The chemical problem at this site was to cover a surface that mixes greasy and charged groups. The target, an oxidative damage protection protein from Gemmatimonadota, presents a helical stretch carrying W61, L65 and M72 among polar residues, flanked by loops bearing P43 and P79 and by the arginines R80 and R85. A binder has to bury the hydrocarbon while leaving the polar groups either a partner or access to water.

The target sequence: MEQSAEGRVSDSSTFDYRKSATVTPFECRRHPGEDRPALSAPPFKNDLGERIQRNICADCWKDWLTHQTVLMNHFGLDPRKKQSRDFLYEQLRAVLFDEGEVASVDTSQQGSIG

The starting design, a 63-residue minibinder: NVAYVRRMKKIFKKMLRRKIRRSSGEYRRFYRLLLRAVRESPPDDPDAEAFADLVATVLRWLP

Modelled complex:
């Protein structure tokens, strides 16, 4: 069942949980069964952003952004260049969705993030 | 959209300068890299909106 933007659902003590359960509750694909907050909005205004919002918790998203920092520093990526952004999106899909190969980074030479 | 990119560029420079002042180590290096890229990005570049979206994402969620 597709989730709808119905904002006028009245509260009721007789609420039928079986009907409510047809709405897909958020579950992070990287932390199944854990109660973790979803992103309040898609991080990008496109299909990828909506996919991230539906499937990845806020904690994993922040971890990805930290990893993106490591990738950009390690590989000297220029985010103005499409090739660099394409690489980052490939890594995003590999890390968060297991779609492709995760690049190796040696953080012992880069120091710690922070 | 050139107008969007120009507005975001002014905002991004201010926010990135603050991030630089309040950070150190790898985060500061990263923010300096972004600030330079923002300063040098022409707003009429066909990729300028995609670049701006990447920067906005970082600024929204990274400390």
């Amino acid at each position: 069942m597709e989730q709808s933007a119905e904002g006028r659902v009245s509260d009721s003590s007789t609420f039928d949980y079986r009907k409510s359960a047809t709405v897909t509750p958020f579950e992070c694909r990287r932390h199944p069964g854990e109660d973790r907050p979803a992103l309040s909005a898609p991080p990008f205004k496109n299909d990828l952003g909506e996919r991230i919002q539906r499937n990845i918790c806020a904690d994993c998203w922040k971890d990805w952004l930290t990893h993106q920092t490591v990738l950009m520093n390690h590989f000297g990526l220029d985010p103005r260049k499409k090739q660099s952004r394409d690489f980052l999106y490939e890594q995003l899909r590999a890390v968060l969705f297991d779609e492709g190969e995760v690049a190796s980074v040696d953080t012992s030479q880069q120091g710690s993030i922070g | 959209n050139v107008a969007y990119v120009r507005r975001m560029k002014k905002i991004f420079k201010k926010m990135l300068r603050r991030k630089i002042r309040r950070s150190s180590g790898e985060y500061r290096r990263f923010y300096r890299l972004l600030l330079r890229a923002v300063r040098e990005s022409p707003p009429d570049d066909p990729d300028a909106e995609a670049f701006a979206d990447l920067v906005a994402t970082v600024l929204r969620w990274l400390p």

All structures and binding outcomes here were computed from models of the interface, not measured.

The binder began with its second and third helices against the target. On helix 2, E26 and Y27 hydrogen-bonded to the target's N73 and T66, F30 lay on T69 and M72, and E40 formed a salt bridge with R80. On helix 3, D47 paired with the target's R85, F51 and L54 rested on P79, and the binder's W61 sat among the target's L39, P43, W61 and L65. Each design was made from the best one so far, the baseline, and compared with it.

With E26S/D47W, predicted binding went down sharply. The binder's E26 had hydrogen-bonded to the target's N73 and leaned on I113, while D47 had neutralized R85. The mutant could not be placed reliably on the target, so there were no new contacts to read. Serine has less reach than glutamate and tryptophan cannot form a salt bridge, but the two effects could not be separated.

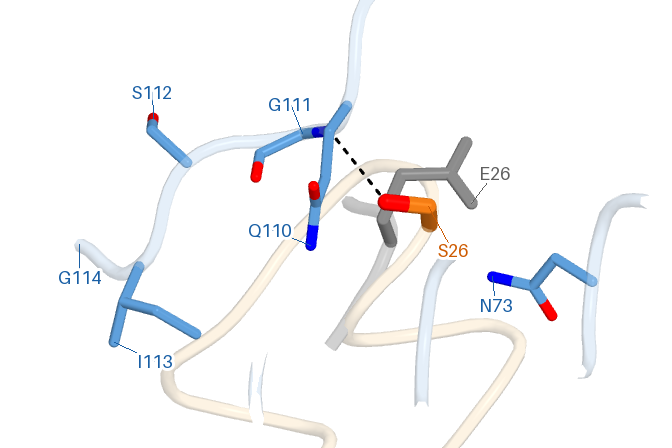
E26S near the target's N73 and I113, with the old side chain gray, the new one orange and target residues blue. Throughout, dashed lines are the polar contacts of just the one model drawn; only those that persist from model to model count as bonds in the text.

E26Q/L34F amounted to a downgrade in predicted binding. Glutamine can hydrogen-bond much as glutamate does, yet the binder's Q26 kept no lasting contact with the target. Further along helix 2, F34 settled on the target's M72 and P79, which leucine had only grazed. Meanwhile the binder's Y27, A50 and L54 each gave up some packing, so the new ring may have gained its place at the expense of the surrounding fit.

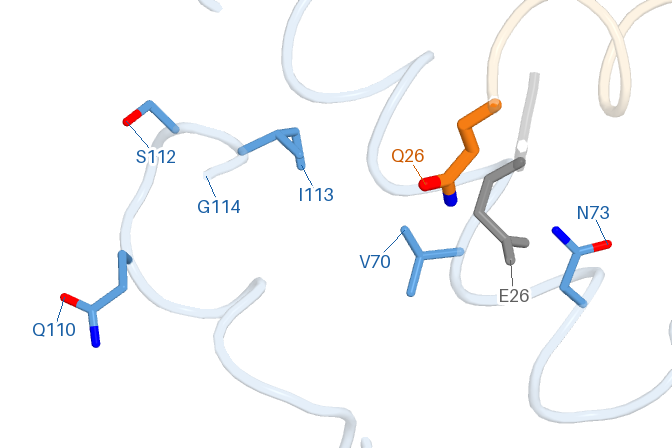
E26Q beside the target's V70, N73 and I113.

A37M left the binder holding the target more tightly in the prediction. The alanine, on helix 2, had reached only the target's R80, whereas methionine lay along D78, P79 and R80. A long, flexible, nonpolar side chain can follow a proline ring and the aliphatic stems of charged residues. That coverage apparently outweighed some lost packing by the binder's Y27 and L54, and the loss of T57's hydrogen bond to the backbone of the target's P43. This design became the baseline.

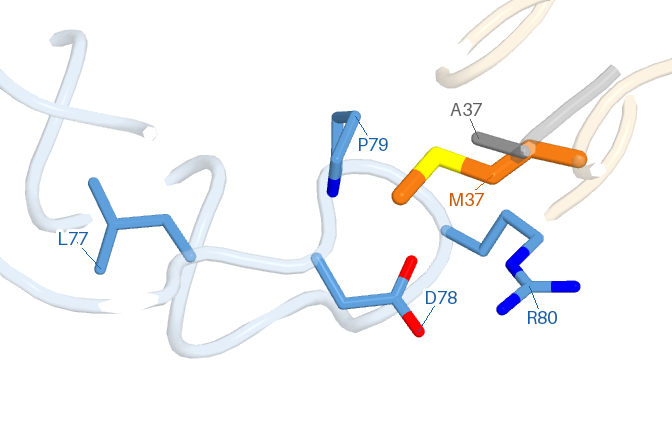
A37M against the target's L77, D78, P79 and R80.

Bearing I11R, the binder was predicted to bind with about unchanged strength. Position 11 is on helix 1, and neither side chain had a persistent contact with the target, which probably explains why so large a chemical change mattered so little. The binder's W61 lost a contact with the target's K62 at no evident cost. The mutation was not kept.

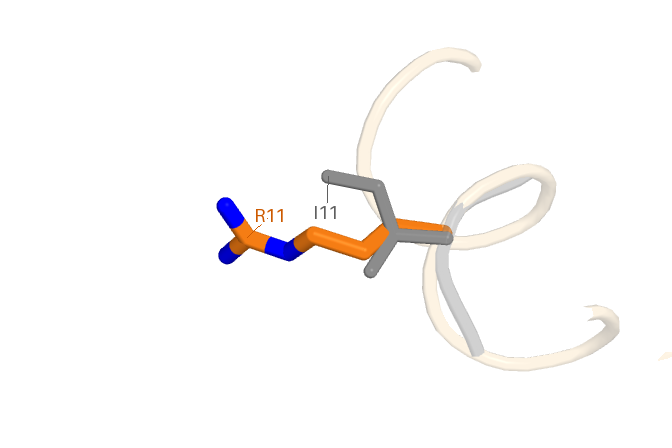
I11R, with no target residue close enough to draw.

Y27H/L54F tightened the binder's predicted hold relative to the baseline. On helix 2, histidine gave up the tyrosine's hydrogen bond to the target's T66 and found no regular partner. On helix 3, where leucine had been resting only on the target's P79, phenylalanine spread across Q68, M72, P79 and L88. A broad ring suits such a largely nonpolar hollow, so I would suspect F54 of the gain, although the pair was not separated here. Both mutations joined M37 in the baseline.

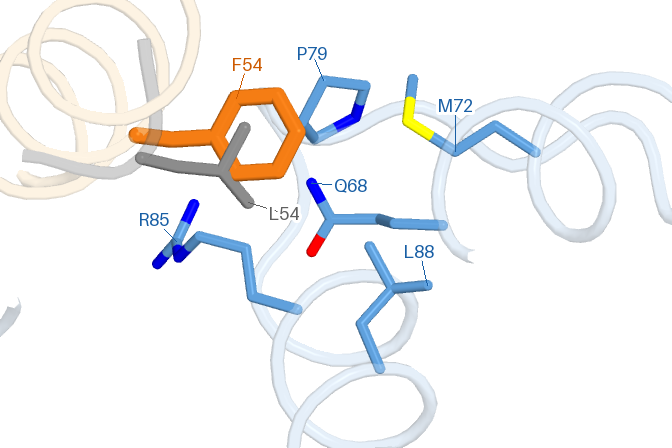
L54F among the target's Q68, M72, P79, R85 and L88.

When it came to F51Y/F54V, predicted binding got much worse. The binder's Y51 covered the target's P79 and R80 just as phenylalanine had. V54, however, reached only P79 and R85, abandoning Q68, M72 and L88, and extra packing by the binder's T57 did not compensate. An underfilled hollow is the simplest reading, though the added hydroxyl at 51 may also have carried a cost.

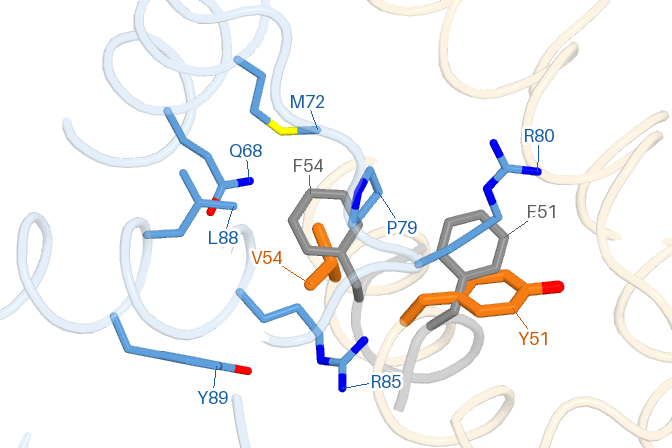
F51Y/F54V with the target's Q68, M72, P79, R80, R85 and L88.

For F51L/W61I, computed binding fell a long way. The binder's F51 had covered the target's P79 and R80, and its W61 had met the target's L39, P43 and W61. With smaller aliphatic side chains at both ends of helix 3, no trustworthy bound arrangement emerged. Hydrophobicity was preserved, which suggests that size or flatness mattered at one or both positions.

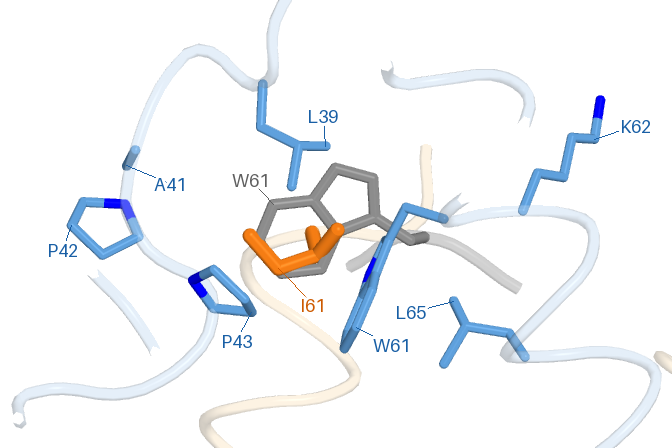
The binder's W61I near the target's L39, P43, W61 and L65.

E26D/L62R was a severe downgrade for predicted binding. The binder's E26 had no stable contact in this baseline, and aspartate only brushed the target's N73. L62, just past helix 3, had lain against the target's L65, whereas arginine merely skimmed A41 and P42. The binder shifted on the target, and its W61 came off L39 and P43. Putting a charge where two leucines had met plausibly loosened this end, though D26 may have contributed.

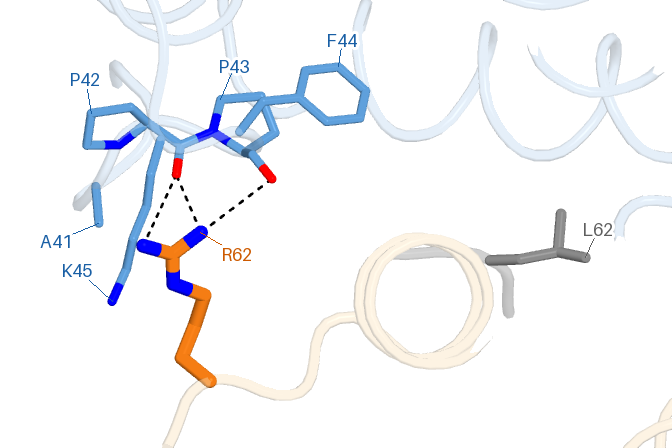
L62R near the target's A41, P42 and P43, with the old binder laid onto the new pose.

R29H/D47Q/F54D was expected to leave the binder attached far less tightly. The binder's R29 had not been engaging the target, but D47 had paired with R85 and F54 had filled the hollow beside M72 and L88. The mutant had no convincing docked position. Burying a carboxylate is expensive, and glutamine lacks the charge to pair with arginine, so either change could have been damaging.

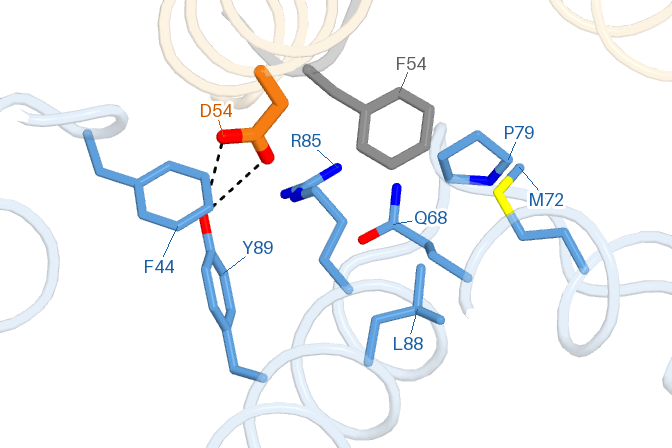
F54D amid the target's Q68, M72, P79, R85 and L88.

Carrying W61V/L62T, the binder bound less strongly in the model. Its tryptophan had touched the target's L39, P43 and W61, and its leucine had touched L65. Neither replacement stayed in contact, and the binder moved on the surface. These short, branched side chains presumably could not span the gap to that nonpolar patch.

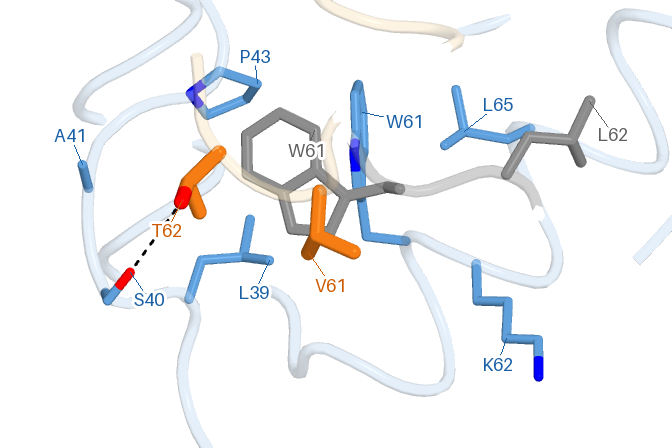
The binder's W61V/L62T near the target's L39, P43, W61 and L65.

L34F/D47S/R60H left the predicted hold much looser than the baseline's. The binder's F34 reached the target's M72, where leucine had just brushed P79, and position 60 stayed clear of the target with either residue. S47 still hydrogen-bonded to R85, but the salt bridge was gone, and the binder's M37 slipped off D78. A neutral hydroxyl may be a poor substitute for the charge, although F34 had also appeared in an earlier weakened design and could share the blame.

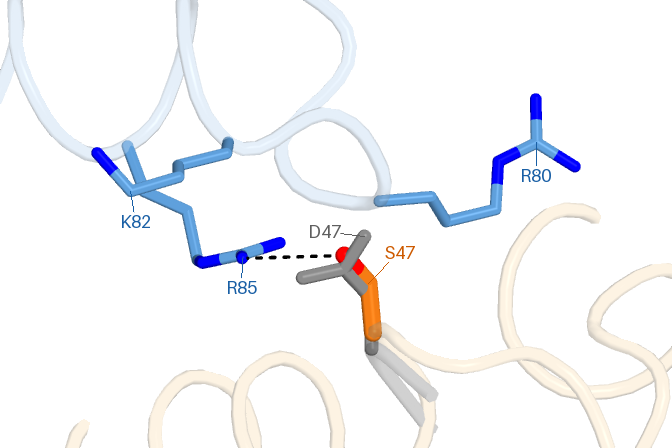
D47S with the target's R80, K82 and R85.

As for S41I, predicted binding stayed about where it was. In the loop after helix 2, serine had hardly reached the target's R80, and isoleucine lay properly against it. The binder's D47 also moved its packing from R85 to R80. The added contact brought no clear benefit, and the baseline kept its serine.

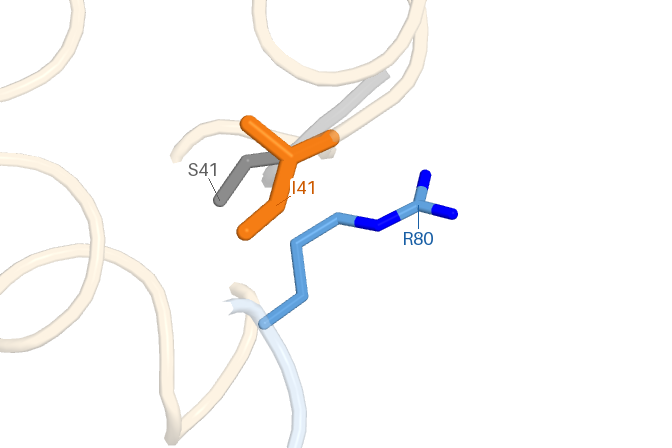
S41I next to the target's R80.

With N1S, computed binding stayed put. The binder's first residue made no sustained contact with the target as either asparagine or serine, so exchanging these small polar groups had little to act on. The baseline was retained.

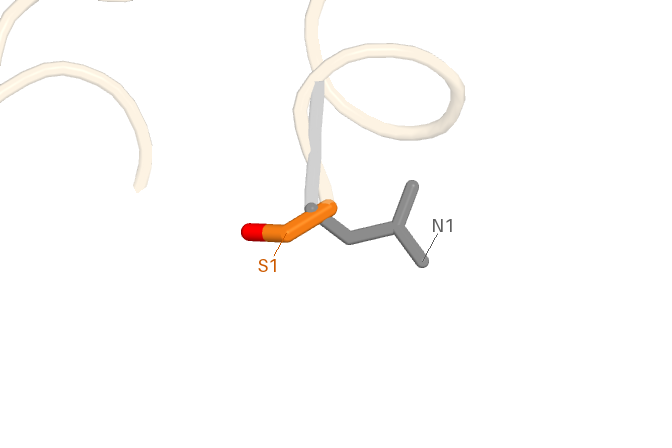
N1S, with no target residue near enough to show.

D47L/V58F came out as a major downgrade in predicted binding. Leucine replaced the binder's salt bridge to the target's R85 with glancing contacts to R80 and R85. F58 lay on the target's L65, Q68 and T69, where valine had scarcely met Q68. However, the binder's F54 lost Q68, and E40 lost its salt bridge to R80. The new ring may have crowded its neighbor just as both arginines were deprived of their acidic partners.

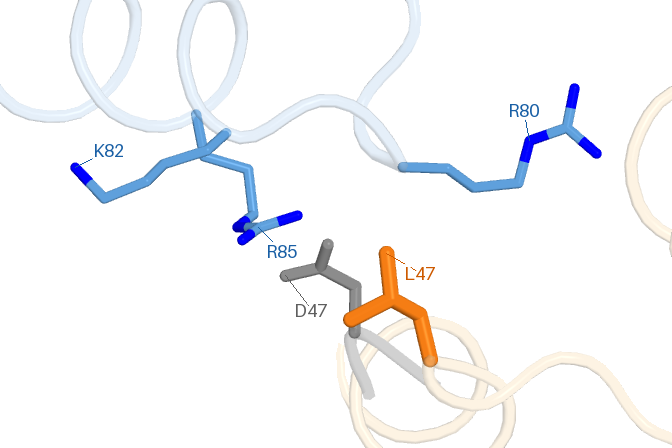
D47L beside the target's R80, K82 and R85.

F30M/S41I/W61Y was predicted to leave the binder gripping more tightly. The binder's M30 kept phenylalanine's contacts with the target's T69 and M72, and I41 again lay on R80. Y61 stayed on the target's P43 and W61 while exchanging L39 for L65. Helix 2 also engaged more fully, with H27 meeting the target's T69, and R29 and the backbone of E26 meeting N73. Perhaps the flexible methionine let that helix settle. Since S41I alone had been neutral, the gain probably involved M30, Y61 or the combination. All three entered the baseline.

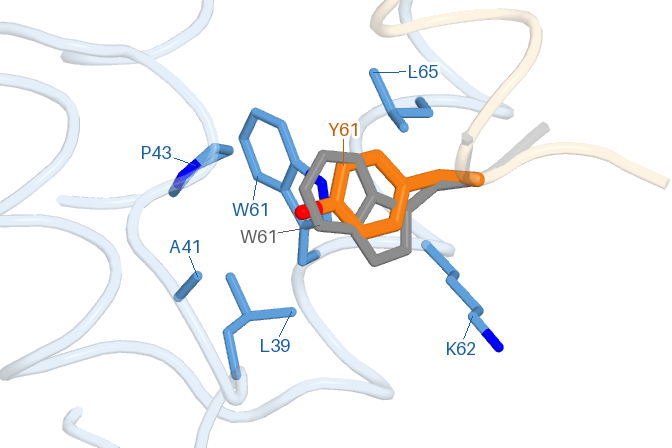
The binder's W61Y among the target's L39, P43, W61 and L65.

With F54L/T57W in place, modelled binding was far weaker. The binder's W57 lay on the target's P43 and F44 and hydrogen-bonded to the P43 backbone, where threonine had made only light contact, but Y61 moved off P43. L54 retained just P79, leaving Q68, M72 and L88. This fitted the earlier hints that 54 favors a ring, although the bulky tryptophan could have done harm of its own.

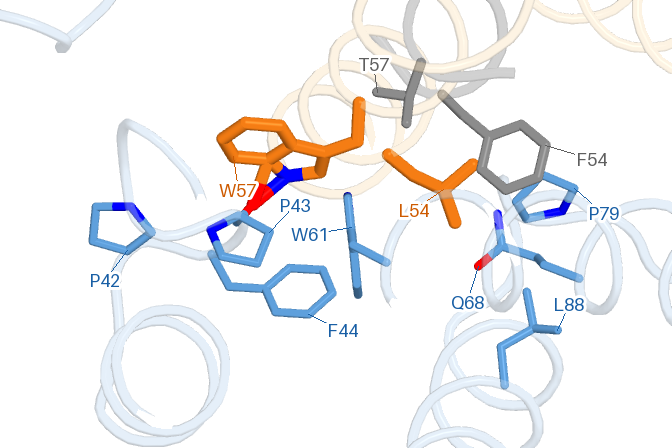
F54L/T57W with the target's P43, F44, Q68, P79 and L88.

F51E loosened the predicted hold greatly compared with the baseline. Glutamate stayed against the target's R80 and even formed a salt bridge with R85, but it no longer covered P79. The binder's E26, H27 and R29 also lost their recently gained contacts with N73 and T69. As a lone mutation, it suggested that nonpolar cover over the proline was worth more here than another ion pair.

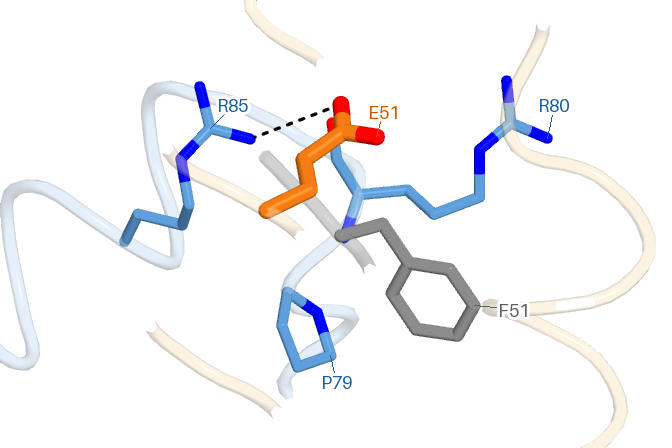
F51E beside the target's P79, R80 and R85.

The best design overall was therefore Y27H/F30M/A37M/S41I/L54F/W61Y, which had a confidently modelled interface and was predicted to bind far better than the start.

Its sequence: NVAYVRRMKKIFKKMLRRKIRRSSGEHRRMYRLLLRMVREIPPDDPDAEAFADFVATVLRYLP

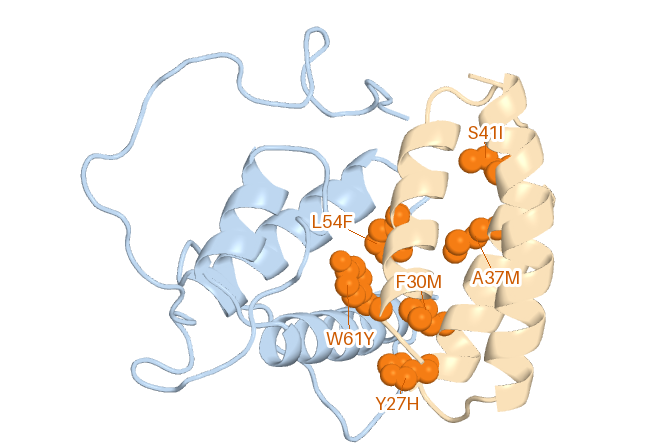
The whole final complex, with the target pale blue, the binder pale orange and side chains that differ from the start as orange spheres.

For this target, the predictions favored a nonpolar core around its P79: methionine at binder position 37 along the loop, phenylalanine at 51 over the proline, and phenylalanine at 54 reaching toward M72 and L88. They also favored an aromatic ring at binder position 61 and leucine at 62 against the target's P43, W61 and L65, with methionine or phenylalanine at 30 covering T69 and M72. At the rim, the favored designs kept the binder's E40 and D47 opposite R80 and R85. Every design lacking D47 fared much worse, though each carried other mutations too.

The predictions argued against charge at binder positions 51, 54 or 62, and against small side chains at 54 or 61. Extra bulk at 34, 57 or 58 appeared only in weaker designs despite adding contacts, while the changes at 1 and 11 made little difference. Of these preferences, methionine at 37 and avoiding glutamate at 51 rested on single mutations, and the rest were inferred from combinations.